The target was the archaeal 30S ribosomal protein S24e, a component of the small ribosomal subunit. Its site comprised a face of β-strands, neighbouring loops and a short helical stretch, with exposed hydrophobic side chains set among charged ones.

Target sequence: MNIKILEEVESKLLGIKRLVLEVDHANSATPKREDIKNHIVKKYSVESNLVAVRNIFTNFGMNTSKVIVNIYNNEKDLKFLEPPKGKKVEAKKAA

Starting antibody Fv: VH: EVQLLESGPGLVKPSQTLSLTCTVSGGSDSSRGVIWSWIRQHPGKGLEWIGYILYGRGSEYNPSLKSRVAMSVDTSKNQFSLTLSSVTAADTAVYYCAREDFQELFSFIWGQGTLVTVSS VL: DIQMTQSPSSLSASVGDRVTIACRASQSFLILLNWYQQKPGKAPKLLIYAADFLESGVPSRFSGSGSGTDFTLTISSVRPEDFATYFCQQSLKVPYTFGQGTKVDIK

Modelled complex:
């Protein structure tokens, strides 16, 4: 898995640095959010709780994905903007 | 399911202040992580982004309009508002509100638009 | 500010034609470009995001390509319901800016 930083843009109002990544995952499974997050944490020497993987876009028939990552200035801003941790519960038909 | 509806006067005289309100209906709403935007479209022309407001944090405006624009949010009424002061005929446009729920991922929704004419 | 320039300003096409619309940015930004369709009396509708990704429910005859400063929207086989005005938009830097639009008329 090879990761290339395509763009890096700051937003002062949102308190983020937004990264647009290209991930080459030829002959590999779709990259997991945690693997992308760990790479960014290492590359930017930032705390993992300040990194949010927002979007993973994979084109049909392509070995690459485009990924949007937000790096927050502090945990307060992250908690204000990012969705709380939660899981969609699959609705089951009542018997 | 979520719907936005712009409301306000259709006709405003030059030098007055244009005031518009966007009302959200048809779904659950949260003030946290919602970005409210105004965009306008001049007759027979393209679209112009006016600005956005992030409730509880602040706003950013198009520099071309910054001195005349203000936005506000009333979460108790599910409404957000635009004011544009000292209007001229150049401010005649269809005004759209838009809502992005930062916590719902790609929930970017436009209102129907409302025509505002600035004329004597 | 990033200026977006579309070409052509208008075109006419027959059903089944391939239509290509260009959008050029005054500054390089690699993928944060959207395409919208607008029909008379309606708000713009998102077709393509991040230069080449189709929004949910958009027919596969629409495609986007490009990066840097040069972007293209293509309709591979135009249908009667595709007559509309098309806009590109950059979402990289405030103020967000739109192209001036391309009107597609169906013969």
């Amino acid at each position: 898995m090879n990761i290339k930083i395509l763009e890096e843009v700051e937003s002062k109002l949102l308190g983020i640095k937004r990264l647009v990544l290209e991930v080459d995952h030829a002959n590999s499974a779709t990259p997991k959010r945690e693997d992308i997050k760990n790479h960014i944490v290492k590359k930017y020497s930032v705390e993992s709780n300040l990194v949010a993987v927002r979007n993973i876009f994979t084109n049909f028939g392509m070995n690459t994905s485009k990924v949007i990552v937000n790096i927050y200035n502090n945990e307060k801003d992250l908690k204000f903007l990012e969705p709380p941790k939660g899981k969609k519960v699959e609705a089951k038909k009542a018997a | 399911e979520v719907q936005l509806l712009e409301s306000g006067p259709g006709l405003v005289k030059p030098s007055q202040t244009l005031s518009l309100t966007c009302t959200v209906s048809g779904g659950s709403d949260s003030s946290r992580g919602v970005i409210w935007s105004w965009i306008r479209q001049h007759p027979g022309k393209g679209l112009e982004w006016i600005g956005y407001i992030l409730y509880g944090r602040g706003s950013e405006y198009n520099p071309s309009l910054k001195s005349r624009v203000a936005m506000s949010v009333d979460t108790s009424k599910n409404q957000f508002s635009l004011t544009l002061s000292s209007v001229t005929a150049a401010d005649t446009a269809v005004y759209y509100c838009a809502r992005e729920d930062f916590q719902e991922l790609f929930s970017f929704i436009w209102g129907q638009g409302t025509l505002v004419t600035v004329s004597s | 500010d990033i200026q977006m320039t579309q070409s052509p300003s208008s075109l006419s096409a027959s059903v089944g034609d391939r239509v290509t619309i260009a959008c050029r940015a005054s500054q390089s930004f690699l993928i944060l470009l959207n395409w919208y369709q607008q029909k008379p009396g309606k708000a713009p509708k998102l077709l393509i995001y991040a230069a080449d990704f189709l929004e949910s429910g958009v027919p596969s005859r629409f495609s986007g390509s490009g990066s840097g400063t040069d972007f293209t929207l293509t309709i591979s086989s135009v249908r009667p319901e595709d007559f509309a005005t098309y806009f590109c938009q950059q979402s990289l830097k405030v103020p967000y800016t739109f192209g001036q639009g391309t009107k597609v008329d169906i013969k």

All structures and binding outcomes were computed, and none was tested by experiment. Residues were numbered sequentially along each chain, not by an antibody scheme; those given without a heavy-chain or light-chain label belong to the target.

Initially, heavy-chain CDR-H1 and CDR-H2 lay against Leu13, Asp77, Phe80 and Leu81, while CDR-H3 reached Arg54, Phe57 and residues 80–83. The light chain covered Leu6, Glu7, Val9, Val20, Phe57, Asn59 and Lys66. This design served as the first reference, the best so far, on which mutations were made and judged.

Heavy-chain F106E with light-chain F53E left predicted binding about the same. Both phenylalanines had rested on Phe57. The heavy-chain glutamate lost that contact and the light-chain one kept it, suggesting that neither ring was essential.

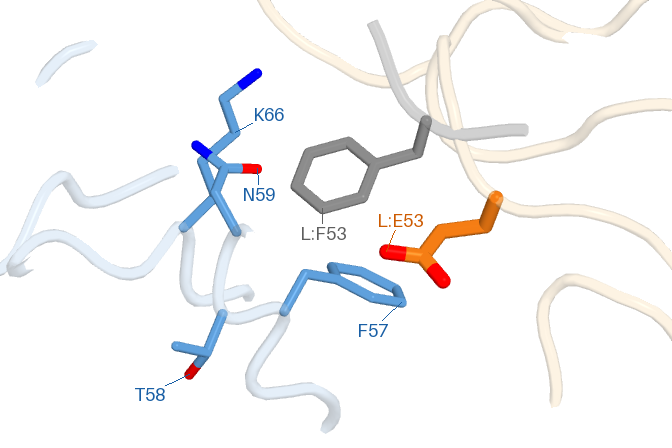
Light-chain F53E near Phe57, Asn59 and Lys66, with the old side chain gray, the new one orange and target residues blue. These views use one predicted model apiece and draw its polar contacts as dashes; the description keeps to bonds found in a majority of the models.

Heavy-chain G58H was predicted to weaken binding. The CDR-H2 glycine had only grazed Leu13, and the mutant could not be placed reliably. The loop may have needed glycine's small size or backbone freedom.

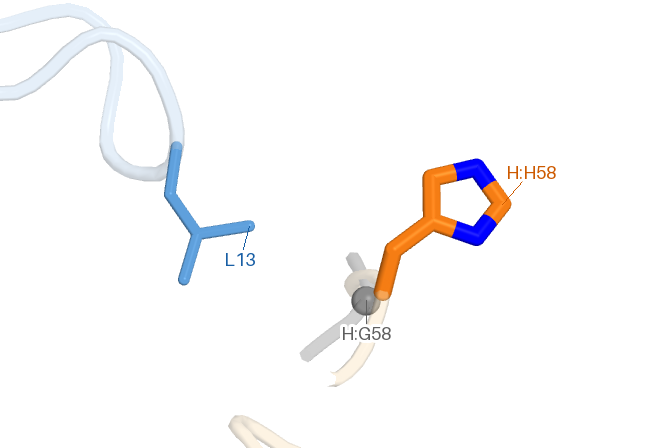
Heavy-chain G58H beside Leu13.

Heavy-chain I35W and R57Y together made no clear difference to the prediction. Tryptophan made fuller contact with Leu14, while tyrosine replaced the salt bridge to Asp77 with a hydrogen bond and stayed against Phe80. Contacts lost elsewhere with Phe80 and Glu82 may have offset any gain.

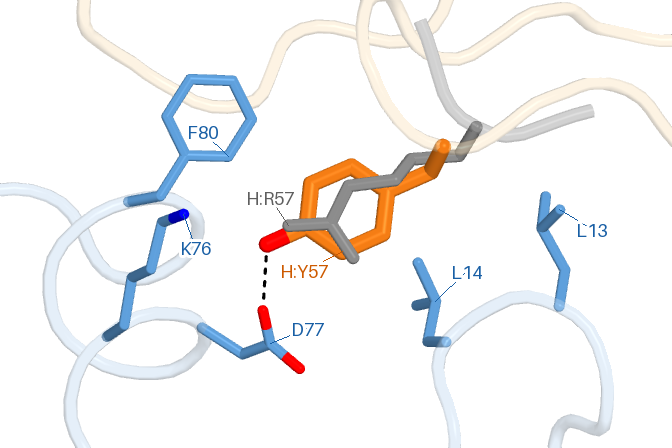
Heavy-chain R57Y near Leu13, Asp77 and Phe80.

Light-chain L30I also left predicted binding level. The isomer gave up leucine's contacts with Leu6 and Glu7, but neighbouring light-chain Phe29 moved onto Glu7, perhaps compensating.

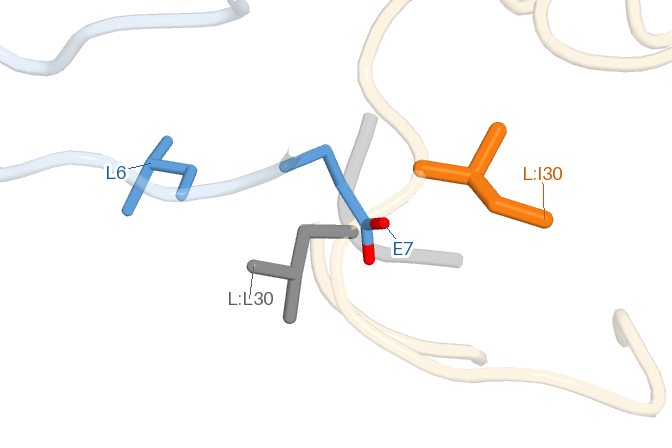
Light-chain L30I beside Leu6 and Glu7.

Pairing heavy-chain R57Y with light-chain I31R made binding less likely, by the model. No dependable pose emerged. As the tyrosine had been tolerated earlier, suspicion fell on the arginine, which put a positive charge where isoleucine had met Val20 and Lys66, although it was not tested alone.

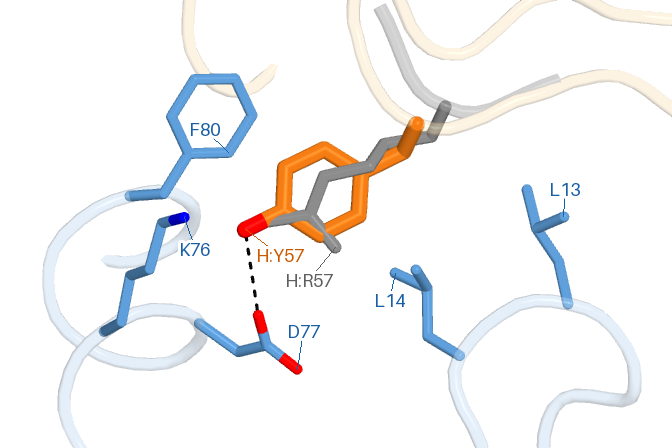
Heavy-chain R57Y with Leu13, Leu14, Asp77 and Phe80.

Heavy-chain Q103D was predicted to strengthen binding and became the reference. Glutamine had hydrogen-bonded to the Phe80 backbone and lain along residues 81–83. Aspartate instead formed salt bridges with Arg54 and Lys87, so charge complementarity probably helped. Heavy-chain Gly33 also gained a backbone hydrogen bond with Phe80, and heavy-chain Phe106 moved from Phe57 to Arg18.

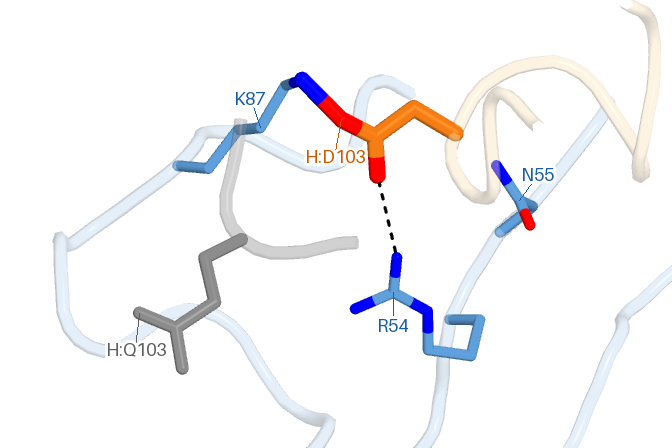
Heavy-chain Q103D near Arg54, Asn55 and Lys87, with the old binder laid onto the new pose.

Light-chain I31L neither strengthened nor weakened predicted binding appreciably. Leucine retained Val20 and Lys66 and added Phe57, but this was not enough to displace the reference.

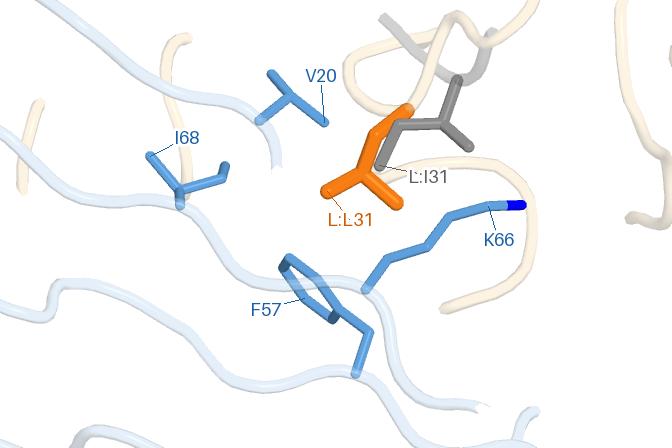
Light-chain I31L among Val20, Phe57, Lys66 and Ile68.

With heavy-chain R32V, G58M and F106Q, predicted binding was far weaker. The arginine had skirted the region around Phe80 and the phenylalanine had lain on Arg18; the mutant had no trustworthy pose. Replacing heavy-chain Gly58 had again accompanied a loss, though the blame could not be divided.

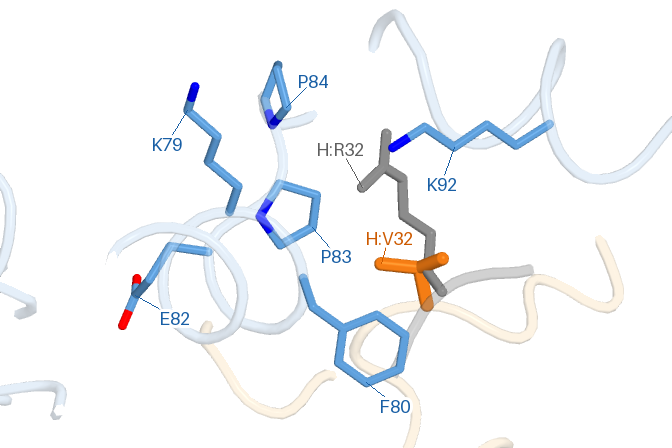
Heavy-chain R32V near Lys79, Phe80, Glu82 and Pro84.

Light-chain Y96N was predicted to destabilize the complex. Neither residue held a lasting target contact, yet heavy-chain Gly33 lost its bond to Phe80 and heavy-chain Phe106 left Arg18. The CDR-L3 tyrosine may have supported the binding loops indirectly.

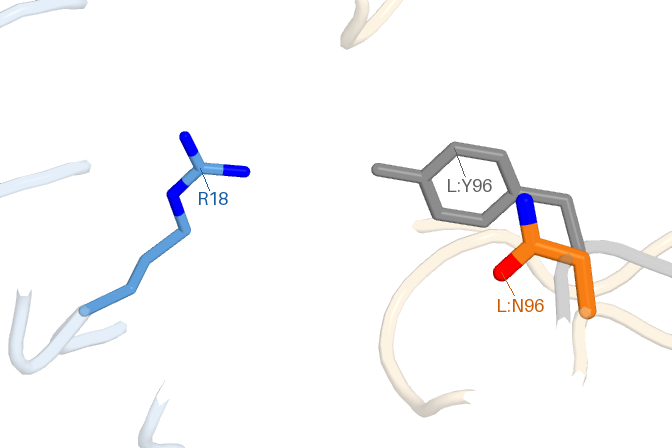
Light-chain Y96N near Arg18.

Light-chain L30T with K93R came out ahead in the prediction, and both were carried forward. Threonine kept the Leu6 contact and added hydrogen bonds to Glu7, one through the backbone, while arginine settled on Val9, which lysine had only brushed. A small hydroxyl-bearing residue plausibly suited this partly acidic strand, but neither mutation was isolated.

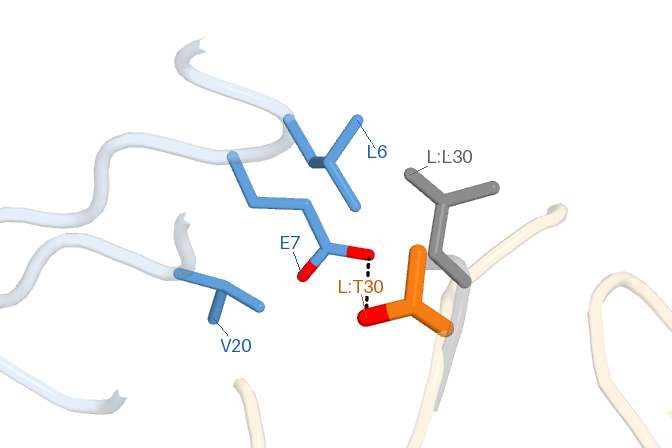
Light-chain L30T beside Leu6, Glu7 and Val20.

Predicted binding was weaker with light-chain L92Y. Tyrosine touched Glu7 and Val9 just as leucine had, so local contacts did not explain the result. Across the interface, heavy-chain Arg32 lost Pro83 and its hydrogen bond to the Leu81 backbone.

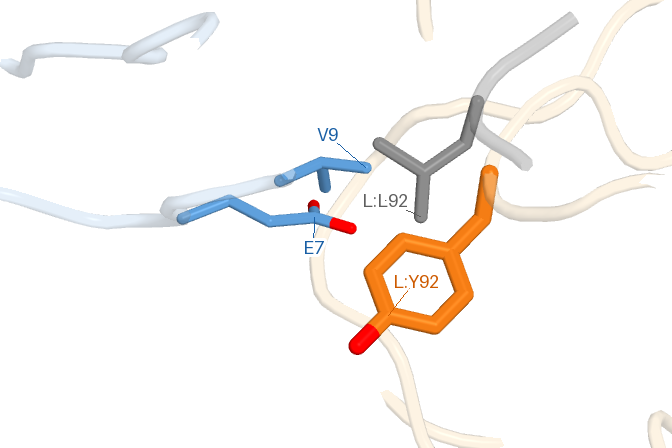
Light-chain L92Y against Glu7 and Val9.

Heavy-chain S59A and light-chain F53E were together predicted to stabilize the complex, giving a new reference. Alanine, like serine, hardly reached Leu13. Glutamate stayed on Phe57 but dropped the ring's contact with Lys92, and light-chain Leu92 gained a backbone hydrogen bond to Arg18. The basic surroundings may have favored an acid, though F53E had brought no gain in its earlier pairing.

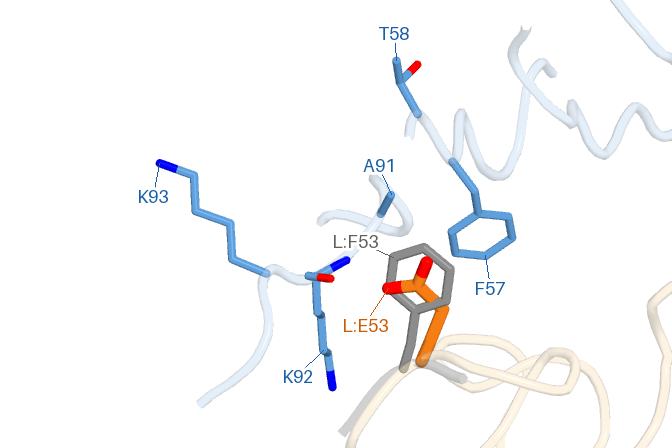
Light-chain F53E near Phe57, Lys92 and Lys93.

Heavy-chain R32G with F108D came out behind in the prediction. Glycine surrendered most of arginine's contact with Phe80, while heavy-chain position 108 remained off the target. The pose shifted, and heavy-chain Leu105 left Phe57 and Ile68. Either the missing arginine or a charge at the base of CDR-H3 could have been responsible.

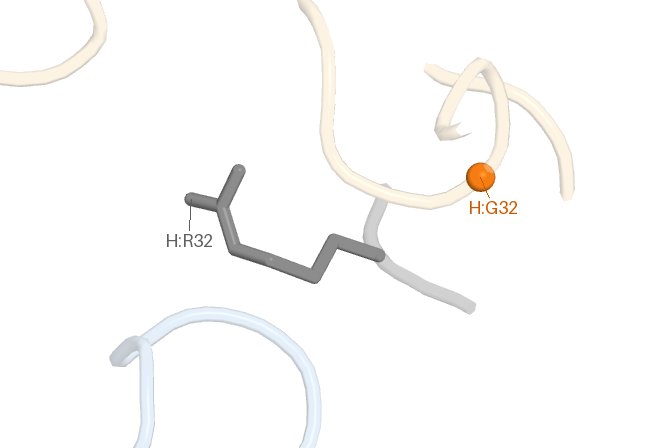
Heavy-chain R32G, with the old binder laid onto the new pose and no target residue close enough to draw.

Heavy-chain I35F with light-chain F29R was predicted to weaken binding. Phenylalanine kept the Leu14 contact and arginine reached Leu6, but the binder shifted, costing light-chain Thr30 its hold on Leu6 and its backbone bond to Glu7. Bulk alone seemed an unlikely cause, since heavy-chain position 35 had earlier accepted tryptophan.

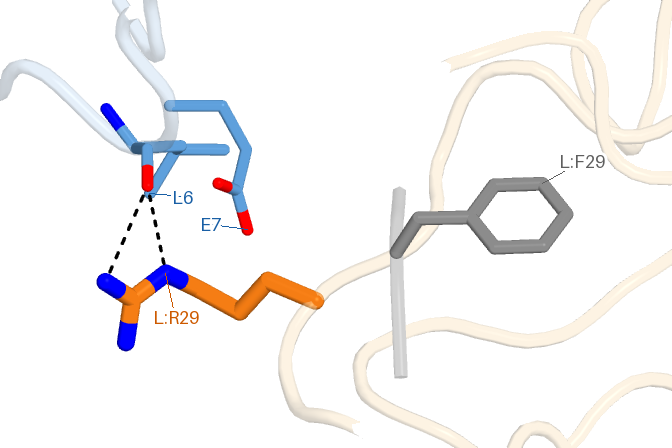
Light-chain F29R beside Leu6 and Glu7.

The model found binding less likely with heavy-chain D103I and light-chain L32M and L54M. Isoleucine touched Pro83 and made a backbone hydrogen bond to Arg54, but removed the charge near Arg54 and Lys87, which aspartate by then approached only loosely. Light-chain Met32 lost leucine's contact with Val20, and light-chain position 54 stayed off the target. The lost charge and lost packing were both plausible causes.

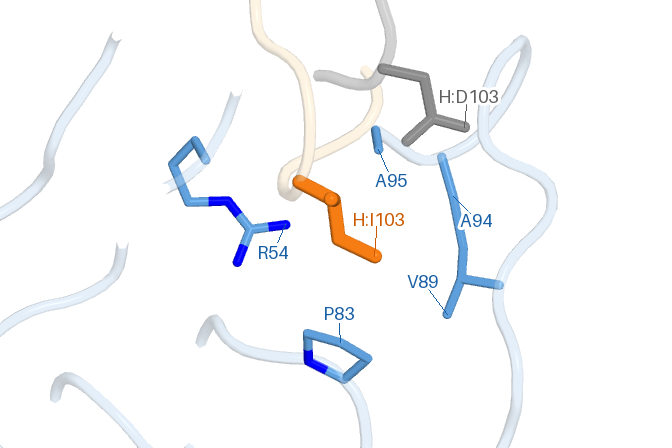
Heavy-chain D103I near Arg54 and Pro83, with the old binder laid onto the new pose.

Heavy-chain Y52N and F106D with light-chain R93Y gave weaker predicted binding. Asparagine largely let go of Leu13, and aspartate lost the ring's contact with Arg18 despite its complementary charge. The new tyrosine kept Val9 and hydrogen-bonded to Glu7, apparently too little to repay the loss of the aromatic contacts.

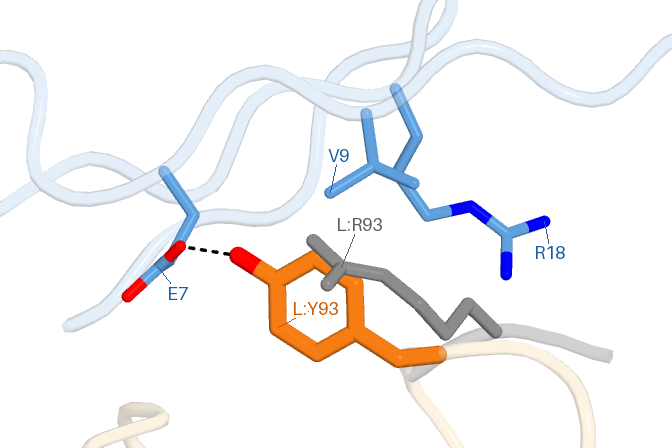
Light-chain R93Y near Glu7, Val9 and Arg18.

Heavy-chain L54W with E60Y fell far behind in the prediction. Leucine had fitted against Phe80 and Leu81, and glutamate had sat at the edge of Leu13. The model found no convincing placement for the mutant, perhaps because the larger rings crowded CDR-H2.

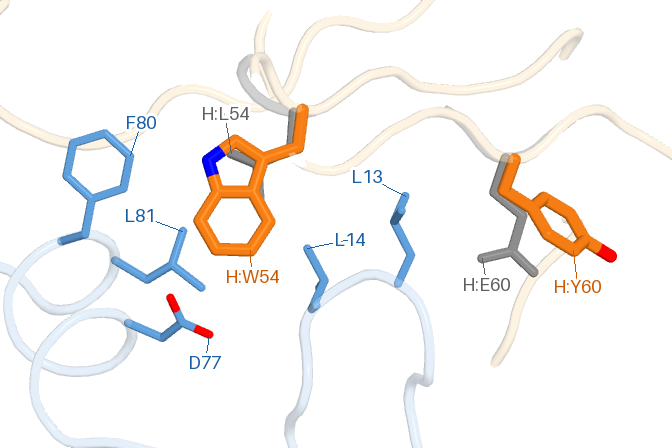
Heavy-chain L54W and E60Y near Leu13, Phe80 and Leu81.

Predicted binding was stronger with heavy-chain V34Y and E60D plus light-chain I31L, and all were retained. Heavy-chain position 34 remained off the target and position 60 stayed marginal to Leu13. Leucine kept isoleucine's contacts with Phe57 and Lys66 and added Val20 and Ile68. Fuller hydrophobic packing was the visible change, but I31L alone had been neutral earlier, so its partners or the altered background probably mattered.

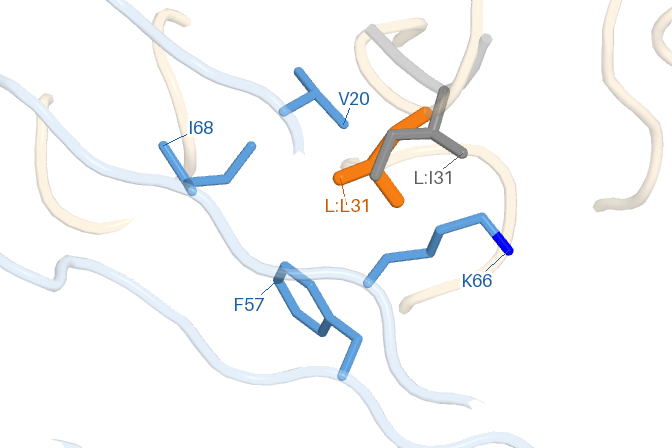
Light-chain I31L against Val20, Phe57, Lys66 and Ile68.

This design was the best overall, with a confidently modelled interface and far stronger predicted binding than the start. It carried heavy-chain V34Y, S59A, E60D and Q103D and light-chain L30T, I31L, F53E and K93R.

Final sequence: VH: EVQLLESGPGLVKPSQTLSLTCTVSGGSDSSRGYIWSWIRQHPGKGLEWIGYILYGRGADYNPSLKSRVAMSVDTSKNQFSLTLSSVTAADTAVYYCAREDFDELFSFIWGQGTLVTVSS VL: DIQMTQSPSSLSASVGDRVTIACRASQSFTLLLNWYQQKPGKAPKLLIYAADELESGVPSRFSGSGSGTDFTLTISSVRPEDFATYFCQQSLRVPYTFGQGTKVDIK

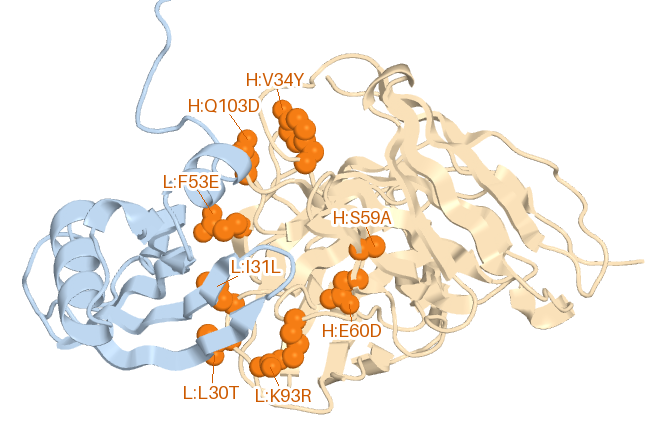
The final complex, with the target pale blue, the binder pale orange and side chains differing from the start as orange spheres.

Taken together, the predictions favored aliphatic cover for the Val20, Phe57 and Ile68 patch, supplied by light-chain Leu31 and Leu32 and heavy-chain Leu105. Along Leu6, Glu7 and Val9 they favored light-chain Thr30, a small hydrogen-bonding residue, with Leu92 and Arg93 of the same chain lying on the valine. Arg18 took light-chain backbone hydrogen bonds and the ring of heavy-chain Phe106. Heavy-chain Ile35, Tyr52 and Leu54 covered Leu14, Leu13 and Leu81 respectively, while heavy-chain Arg57 paired with Asp77 and heavy-chain Arg32 and Gly33 held the backbone at Leu81 and Phe80. An acid at heavy-chain position 103, near Arg54 and Lys87, gave the only gain traced to a single mutation, although its salt bridges did not persist.

The predictions argued against bulk at heavy-chain Gly58, tyrosine at light-chain position 92 and asparagine in place of light-chain Tyr96. On the less certain evidence of combined mutations, they also disfavored a positive charge at light-chain position 31, shrinking heavy-chain Arg32 or Tyr52, and large rings at heavy-chain positions 54 and 60.